# Fitting a helical minibinder to a bacterial YkgJ protein

The starting design is a 63-residue minibinder whose two helices lie against a bacterial YkgJ family cysteine cluster protein. All structures and outcomes here come from computation, and none was measured in the laboratory.

Target: MFNKHSAKSGRKQAKRQKDEKREKNPCEKCIPAKCCMYFSIEIDEPEDEGDYDDLLWIIAHKDVEIYVNDDKWYLMVQTPCRFYDPVRGCLIYPRRPRICREHRLEECEFDEDYGFDLHFHSFEELDRYIRNNT

Starting design: GELTPEEKEAEAAILRAQLDELRPQIDYLQERIIDHGDEEARALSKYVRRRYREIARRLRALQ

The end of the binder's first helix rests I33 and I34 on a largely hydrophobic patch formed by the target's L118, F120 and Y129. The second helix lines up arginines along an acidic target loop running from E106 to G115 and the strand that follows. Each variant is compared with the template, the best design up to that point.

## The two ends of the interface

What happens when the starting design receives R23K, E39P and R60M?

Prediction: The variant is a better predicted binder and becomes the template. K23 keeps the arginine's salt bridge to the target's D111, and position 39 has no steady contact before or after. M60 packs against the target's C30 and C108, while the binder's L59 takes over the contact with target F110. This nonpolar packing may help, but no single replacement can take the credit.

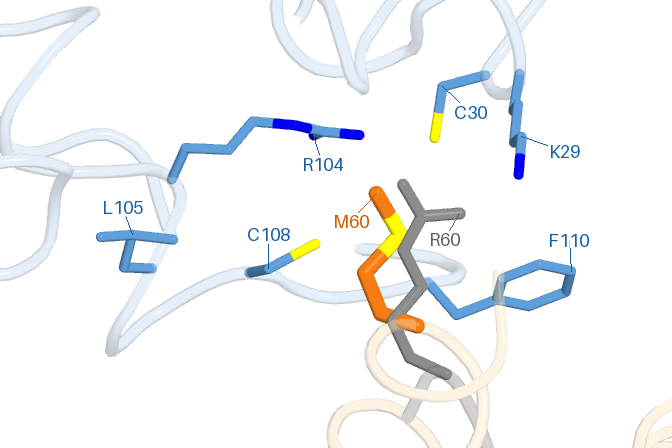
R60M is shown near the target's C30, C108 and F110, with the old side chain gray, the new one orange and target residues blue. Dashes in these pictures mark polar contacts in a single prediction; the text goes by what most predictions agree on, which may be fewer bonds.

How do I33N and I34R fare at the end of the first helix?

Prediction: They are predicted to diminish binding sharply, and the template stands. No reliable bound structure emerges. I33 had packed on the target's L118 and Y129, and I34 on its E125 and R128. Polar side chains probably cover this surface poorly, and R34 would bring positive charge close to the target's R128.

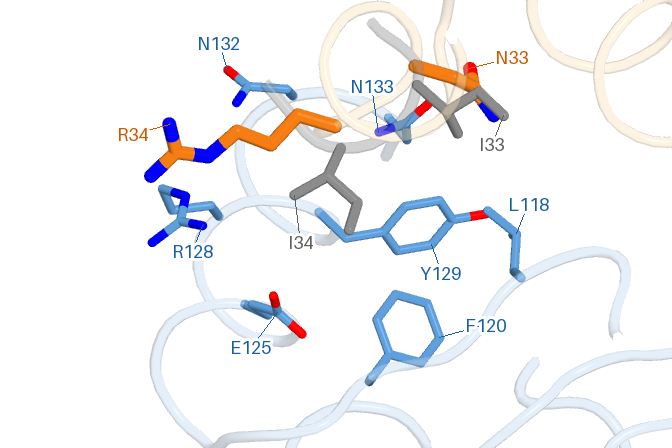
I33N and I34R are laid onto the earlier pose beside the target's L118, F120, R128 and Y129.

Suppose the template takes D35S and Y52H instead?

Prediction: This is a poorer predicted binder and is set aside. S35 offers the target's R128 a hydrogen bond in place of a salt bridge, although the binder's E31 now pairs with that arginine. H52 stays on target Y114 and trades D111 for E112. Either the lost charge or the smaller ring could be responsible.

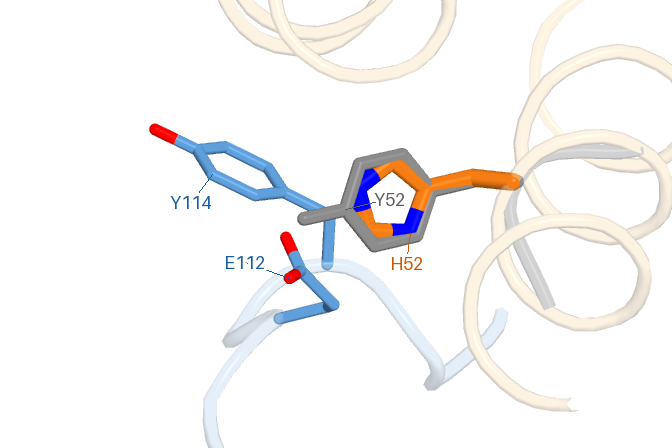
Y52H is shown by the target's E112 and Y114, with the old binder laid onto the new pose.

## Around the target's D117

What do S45V and R51E do in the second helix?

Prediction: Together they are predicted to boost binding greatly, and both enter the template. Serine only grazed the target's D117, whereas the bulkier valine packs against it. The binder's Q30 shifts its hydrogen bonding from the target's H119 backbone to that of F116 and D117, and binder R42 gains a salt bridge to target D71. Position 51 has no steady contact either way, though its charge reversal could act indirectly in this arginine-rich helix.

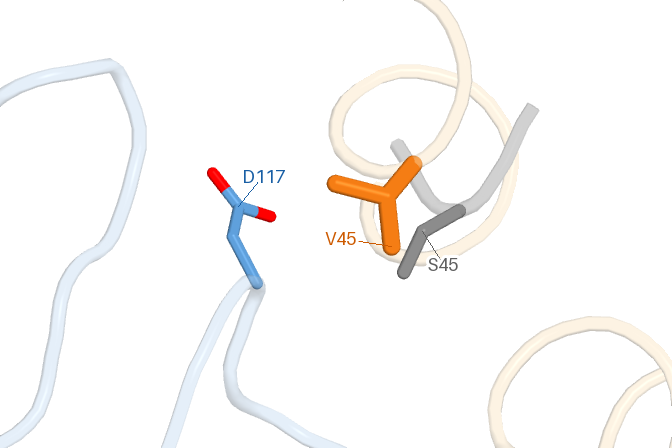
S45V is shown next to the target's D117.

Does the pair Q30K and R49S change the picture?

Prediction: Predicted binding is essentially unchanged, so the template stays. K30 hydrogen-bonds to the target's backbone at D113 and F116, giving up D117. R49 lay on target G115 and F116, while the short S49 hydrogen-bonds to D117. The binder's R53 now reaches the target's N69, D70 and D117, but R42 loses its salt bridge. Gains and losses may cancel.

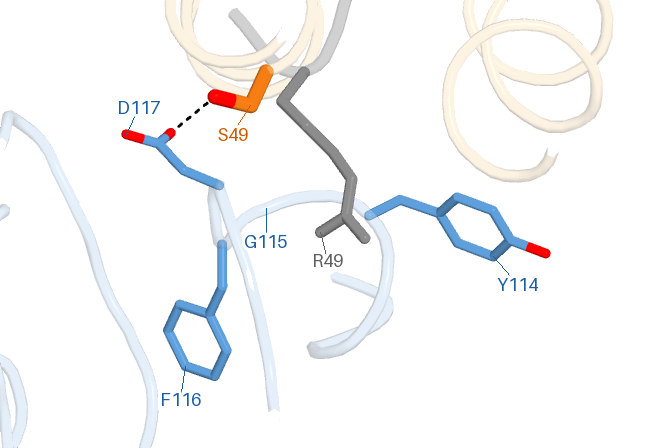
R49S is shown beside the target's Y114, G115, F116 and D117.

And if R49S is paired with M60R?

Prediction: The result is a better predicted binder, and both replacements are carried forward. S49 again hydrogen-bonds to the target's D117, and R53 again engages N69, D70 and D117, perhaps because serine leaves it room. M60 had packed on target C108 and F110; the restored arginine packs on E107 and C108 and hydrogen-bonds to the E106 and C108 backbone. The first helix loses contacts with target Y114, so those appear dispensable.

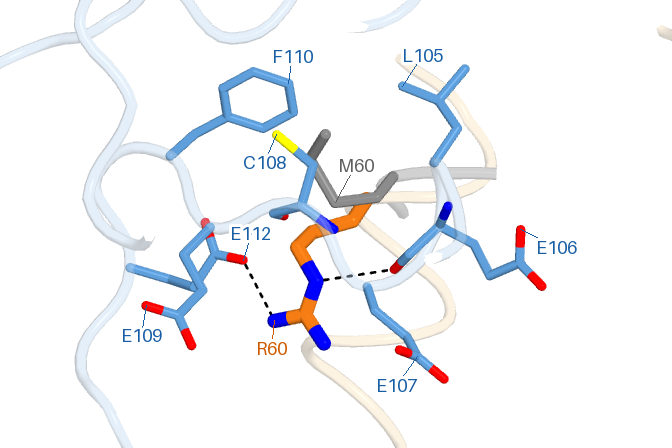
M60R is shown against the target's E106, E107, C108 and F110.

## The hydrophobic patch and the acidic loops

What comes of the aromatic replacements I33Y and Q63W?

Prediction: This variant is a much poorer predicted binder and is not kept. Y33 retains the packing on the target's L118 and Y129 and adds N133, yet the binder's Q30 loses its packing on target D117 and its bond to the H119 backbone. W63 makes no steady contact, where glutamine lay on target F110. The larger ring at 33 may disturb the helix's seating, though W63 could also be the cause.

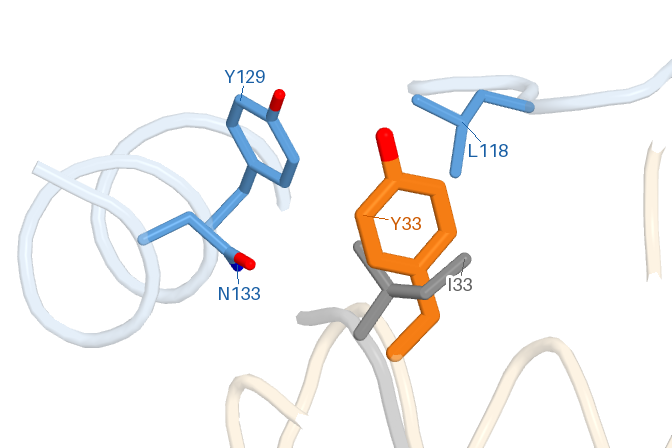
I33Y is shown with the target's L118, Y129 and N133.

How does the template respond to L19Y, R53T and R60Y?

Prediction: Predicted binding is greatly diminished, and the template remains. The variant cannot be placed on the target with confidence. L19 only brushed the target's E112, but R53 formed salt bridges with D70 and D117, and R60 bonded to the loop backbone. Removing both arginines from this acidic surface is the likeliest explanation.

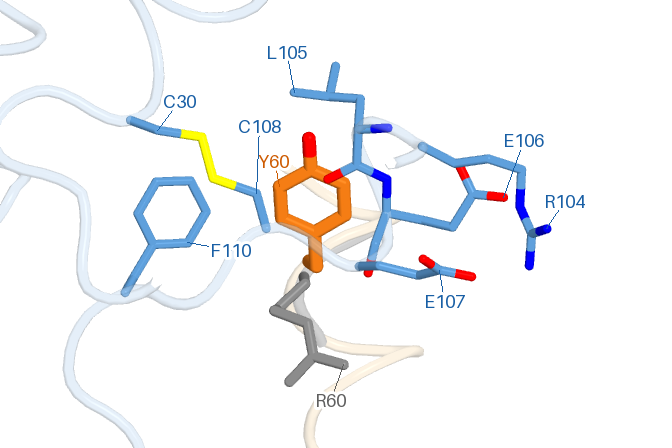
R60Y is laid onto the earlier pose near the target's E106, E107, C108 and F110.

What about Y52F with R53H?

Prediction: The pair is predicted to diminish binding and is dropped. Lacking a hydroxyl, F52 loses the hydrogen bond to the target's D113 backbone and packs on Y114 and G115. H53 keeps its contacts with target G115 but loses N69, D70 and D117. Histidine is shorter than arginine and mostly uncharged, and new hydrogen bonds from the binder's S49 apparently do not compensate.

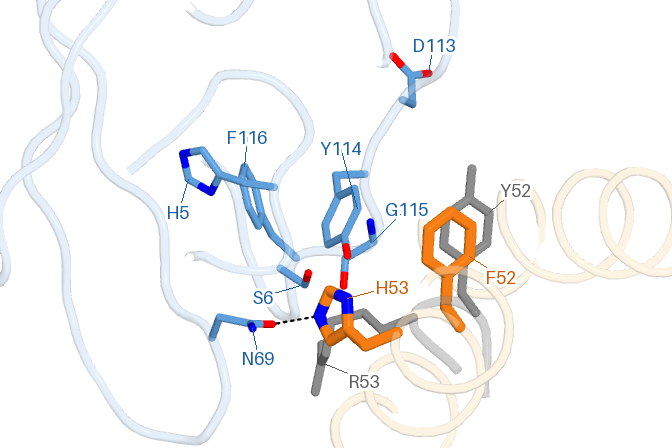
Y52F and R53H are shown among the target's N69, D113, Y114 and G115.

Where do I34P and R57N lead?

Prediction: They give a far poorer predicted binder, leaving the template as it is. No trustworthy complex is found. R57 hardly met the target's E106, whereas I34 packed on L118, F120, R128 and Y129 and bonded to N132 through its backbone. Proline lacks the amide hydrogen a helix needs, so distortion at 34 is the more plausible cause.

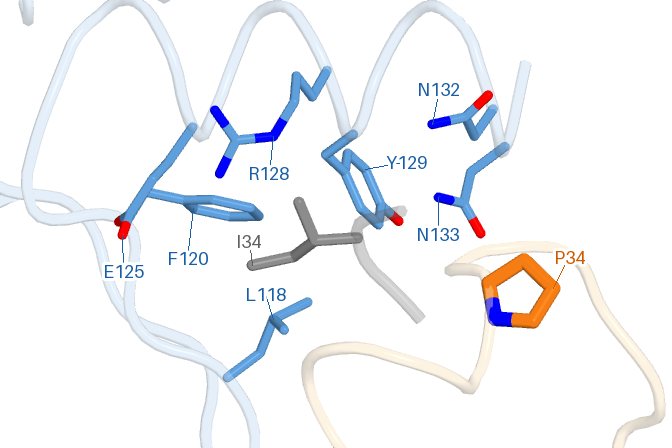
I34P is laid onto the earlier pose by the target's L118, F120, Y129 and N132.

## The target's strand edge and nearby aspartates

What follows from Q30E and Y52Q?

Prediction: Binding is predicted to diminish, so neither is adopted. Glutamine's amide can both donate and accept hydrogen bonds, and Q30 bonded to the target's backbone at F116, D117 and H119. Glutamate's carboxylate can only accept, and E30 keeps just H119, along with packing on L118. Q52 gives up the bond to the target's D113 backbone for one to G115, which may also contribute.

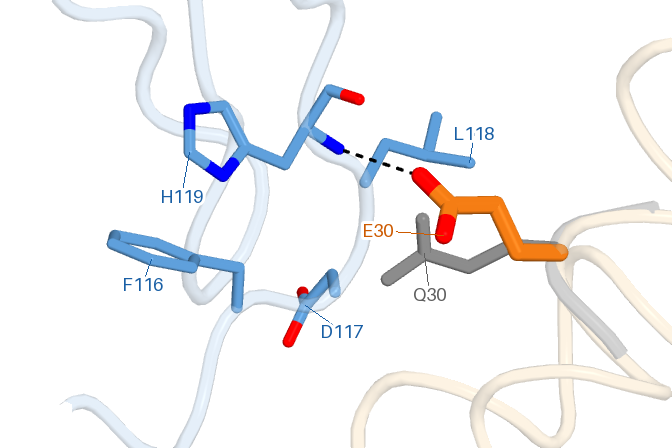
Q30E is shown along the target's F116, D117, L118 and H119.

How do R50F and R53E compare with the arginines they replace?

Prediction: The variant is a much poorer predicted binder, and the template keeps both arginines. R50's salt bridge to the target's D70 disappears, and F50 finds no steady partner. E53 holds only target G115, losing N69, D70 and D117. A negative charge facing these aspartates probably adds repulsion to the loss of attraction.

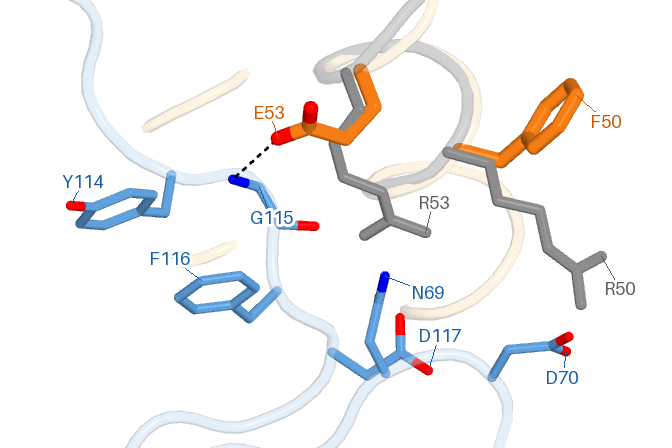
R50F and R53E are shown near the target's N69, D70, G115 and D117.

Now take L19Y, Q30K and I34Y, all in the first helix: what results?

Prediction: This combination is predicted to diminish binding and goes no further. Position 19 still only skims the target. K30 again bonds to the target's D113 and F116 backbone, leaving D117 and H119. Y34 preserves packing on target L118, F120 and Y129 and picks up the H119 backbone, but loses R128. The binder's S49 also loses its bond to target D117. These mixed changes do not single out a cause.

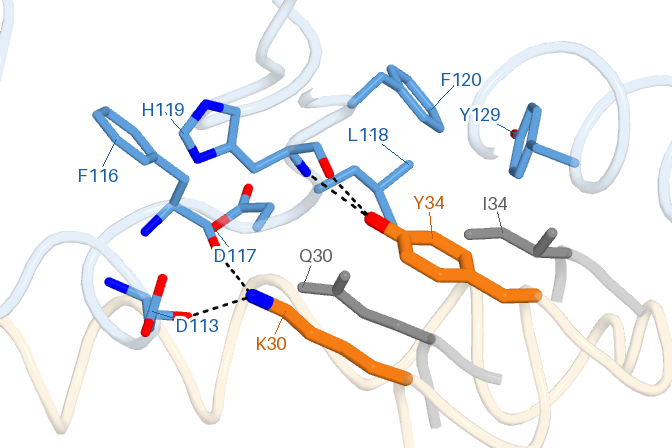
Q30K and I34Y are shown with the target's D113, F116, L118, H119, F120 and Y129.

## The target's C-terminal helix and the loop near G115

What is the effect of D35P together with R42K?

Prediction: A steep fall in binding is predicted, and the template is retained. The modelled placement is too uncertain to show contacts. D35 had paired with the target's R128 and bonded to N132 through its backbone, while R42 hydrogen-bonded to target Y129. Proline removes the charge and may deform the end of the helix, and lysine may not reproduce arginine's bond.

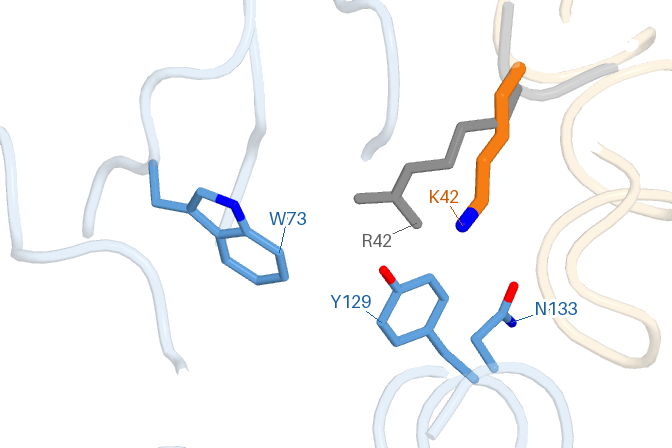
R42K is laid onto the earlier pose beside the target's W73, Y129 and N133.

Do I33V and L44Q make a difference?

Prediction: Predicted binding stays about level, and the template is unchanged. V33 keeps isoleucine's packing on the target's L118 and Y129 and the backbone bond to N133. Position 44 has no steady target contact in either form. A slightly smaller branched, nonpolar side chain seems sufficient at 33.

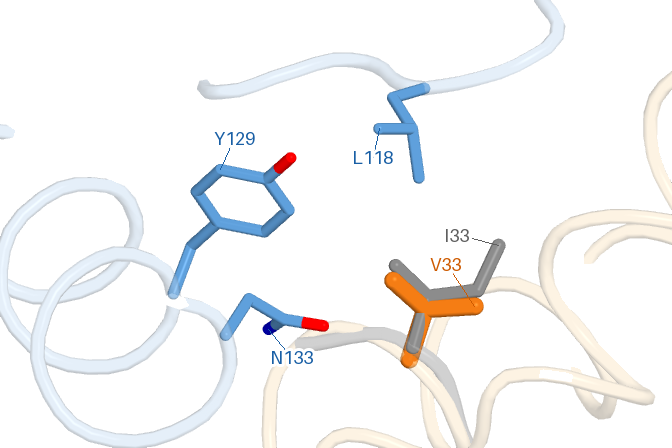
I33V is shown against the target's L118, Y129 and N133.

What happens with Y52H, R53I and Q63E?

Prediction: They make a far poorer predicted binder and are not taken up. H52 exchanges the target's D113 and G115 for Y114. I53 merely packs on target G115, with no polar group to offer N69, D70 or D117. E63 loses the contact with target F110. The missing salt bridges probably matter, in line with the other replacements of R53.

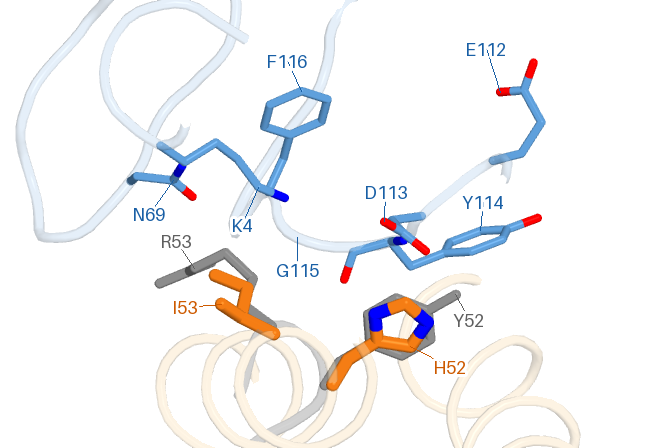
Y52H and R53I are shown near the target's N69, D113, Y114 and G115.

## What this target wants

The best design carries R23K, E39P, S45V, R49S and R51E, with arginine back at 60. It is a far better predicted binder than the start, and its interface is modelled with confidence.

Final design: GELTPEEKEAEAAILRAQLDELKPQIDYLQERIIDHGDPEARALVKYVSREYREIARRLRALQ

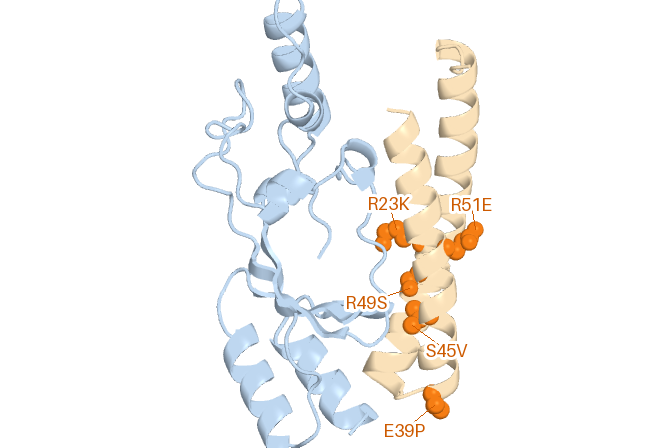
The whole final complex is shown with the target pale blue, the binder pale orange and side chains that differ from the start as orange spheres.

The predictions favor branched, nonpolar side chains on the target's L118, F120 and Y129: isoleucine or valine at binder position 33, and isoleucine at 34. Nearby, they favor keeping the binder's D35 opposite target R128, and Q30 to hydrogen-bond along the target's backbone from F116 to H119.

On the second helix, they favor compact V45 and S49 against the target's D117, with R50 and especially R53 supplying positive charge to the aspartates around target D70 and D117. Y52 and R60 suit the acidic loop by hydrogen-bonding to its backbone.

Since replacements came in groups, these preferences are inferences. The predictions argue against proline at 34 or 35, strongly polar or aromatic residues at 33 and 34, replacing Y52, and above all giving up the arginine at 53.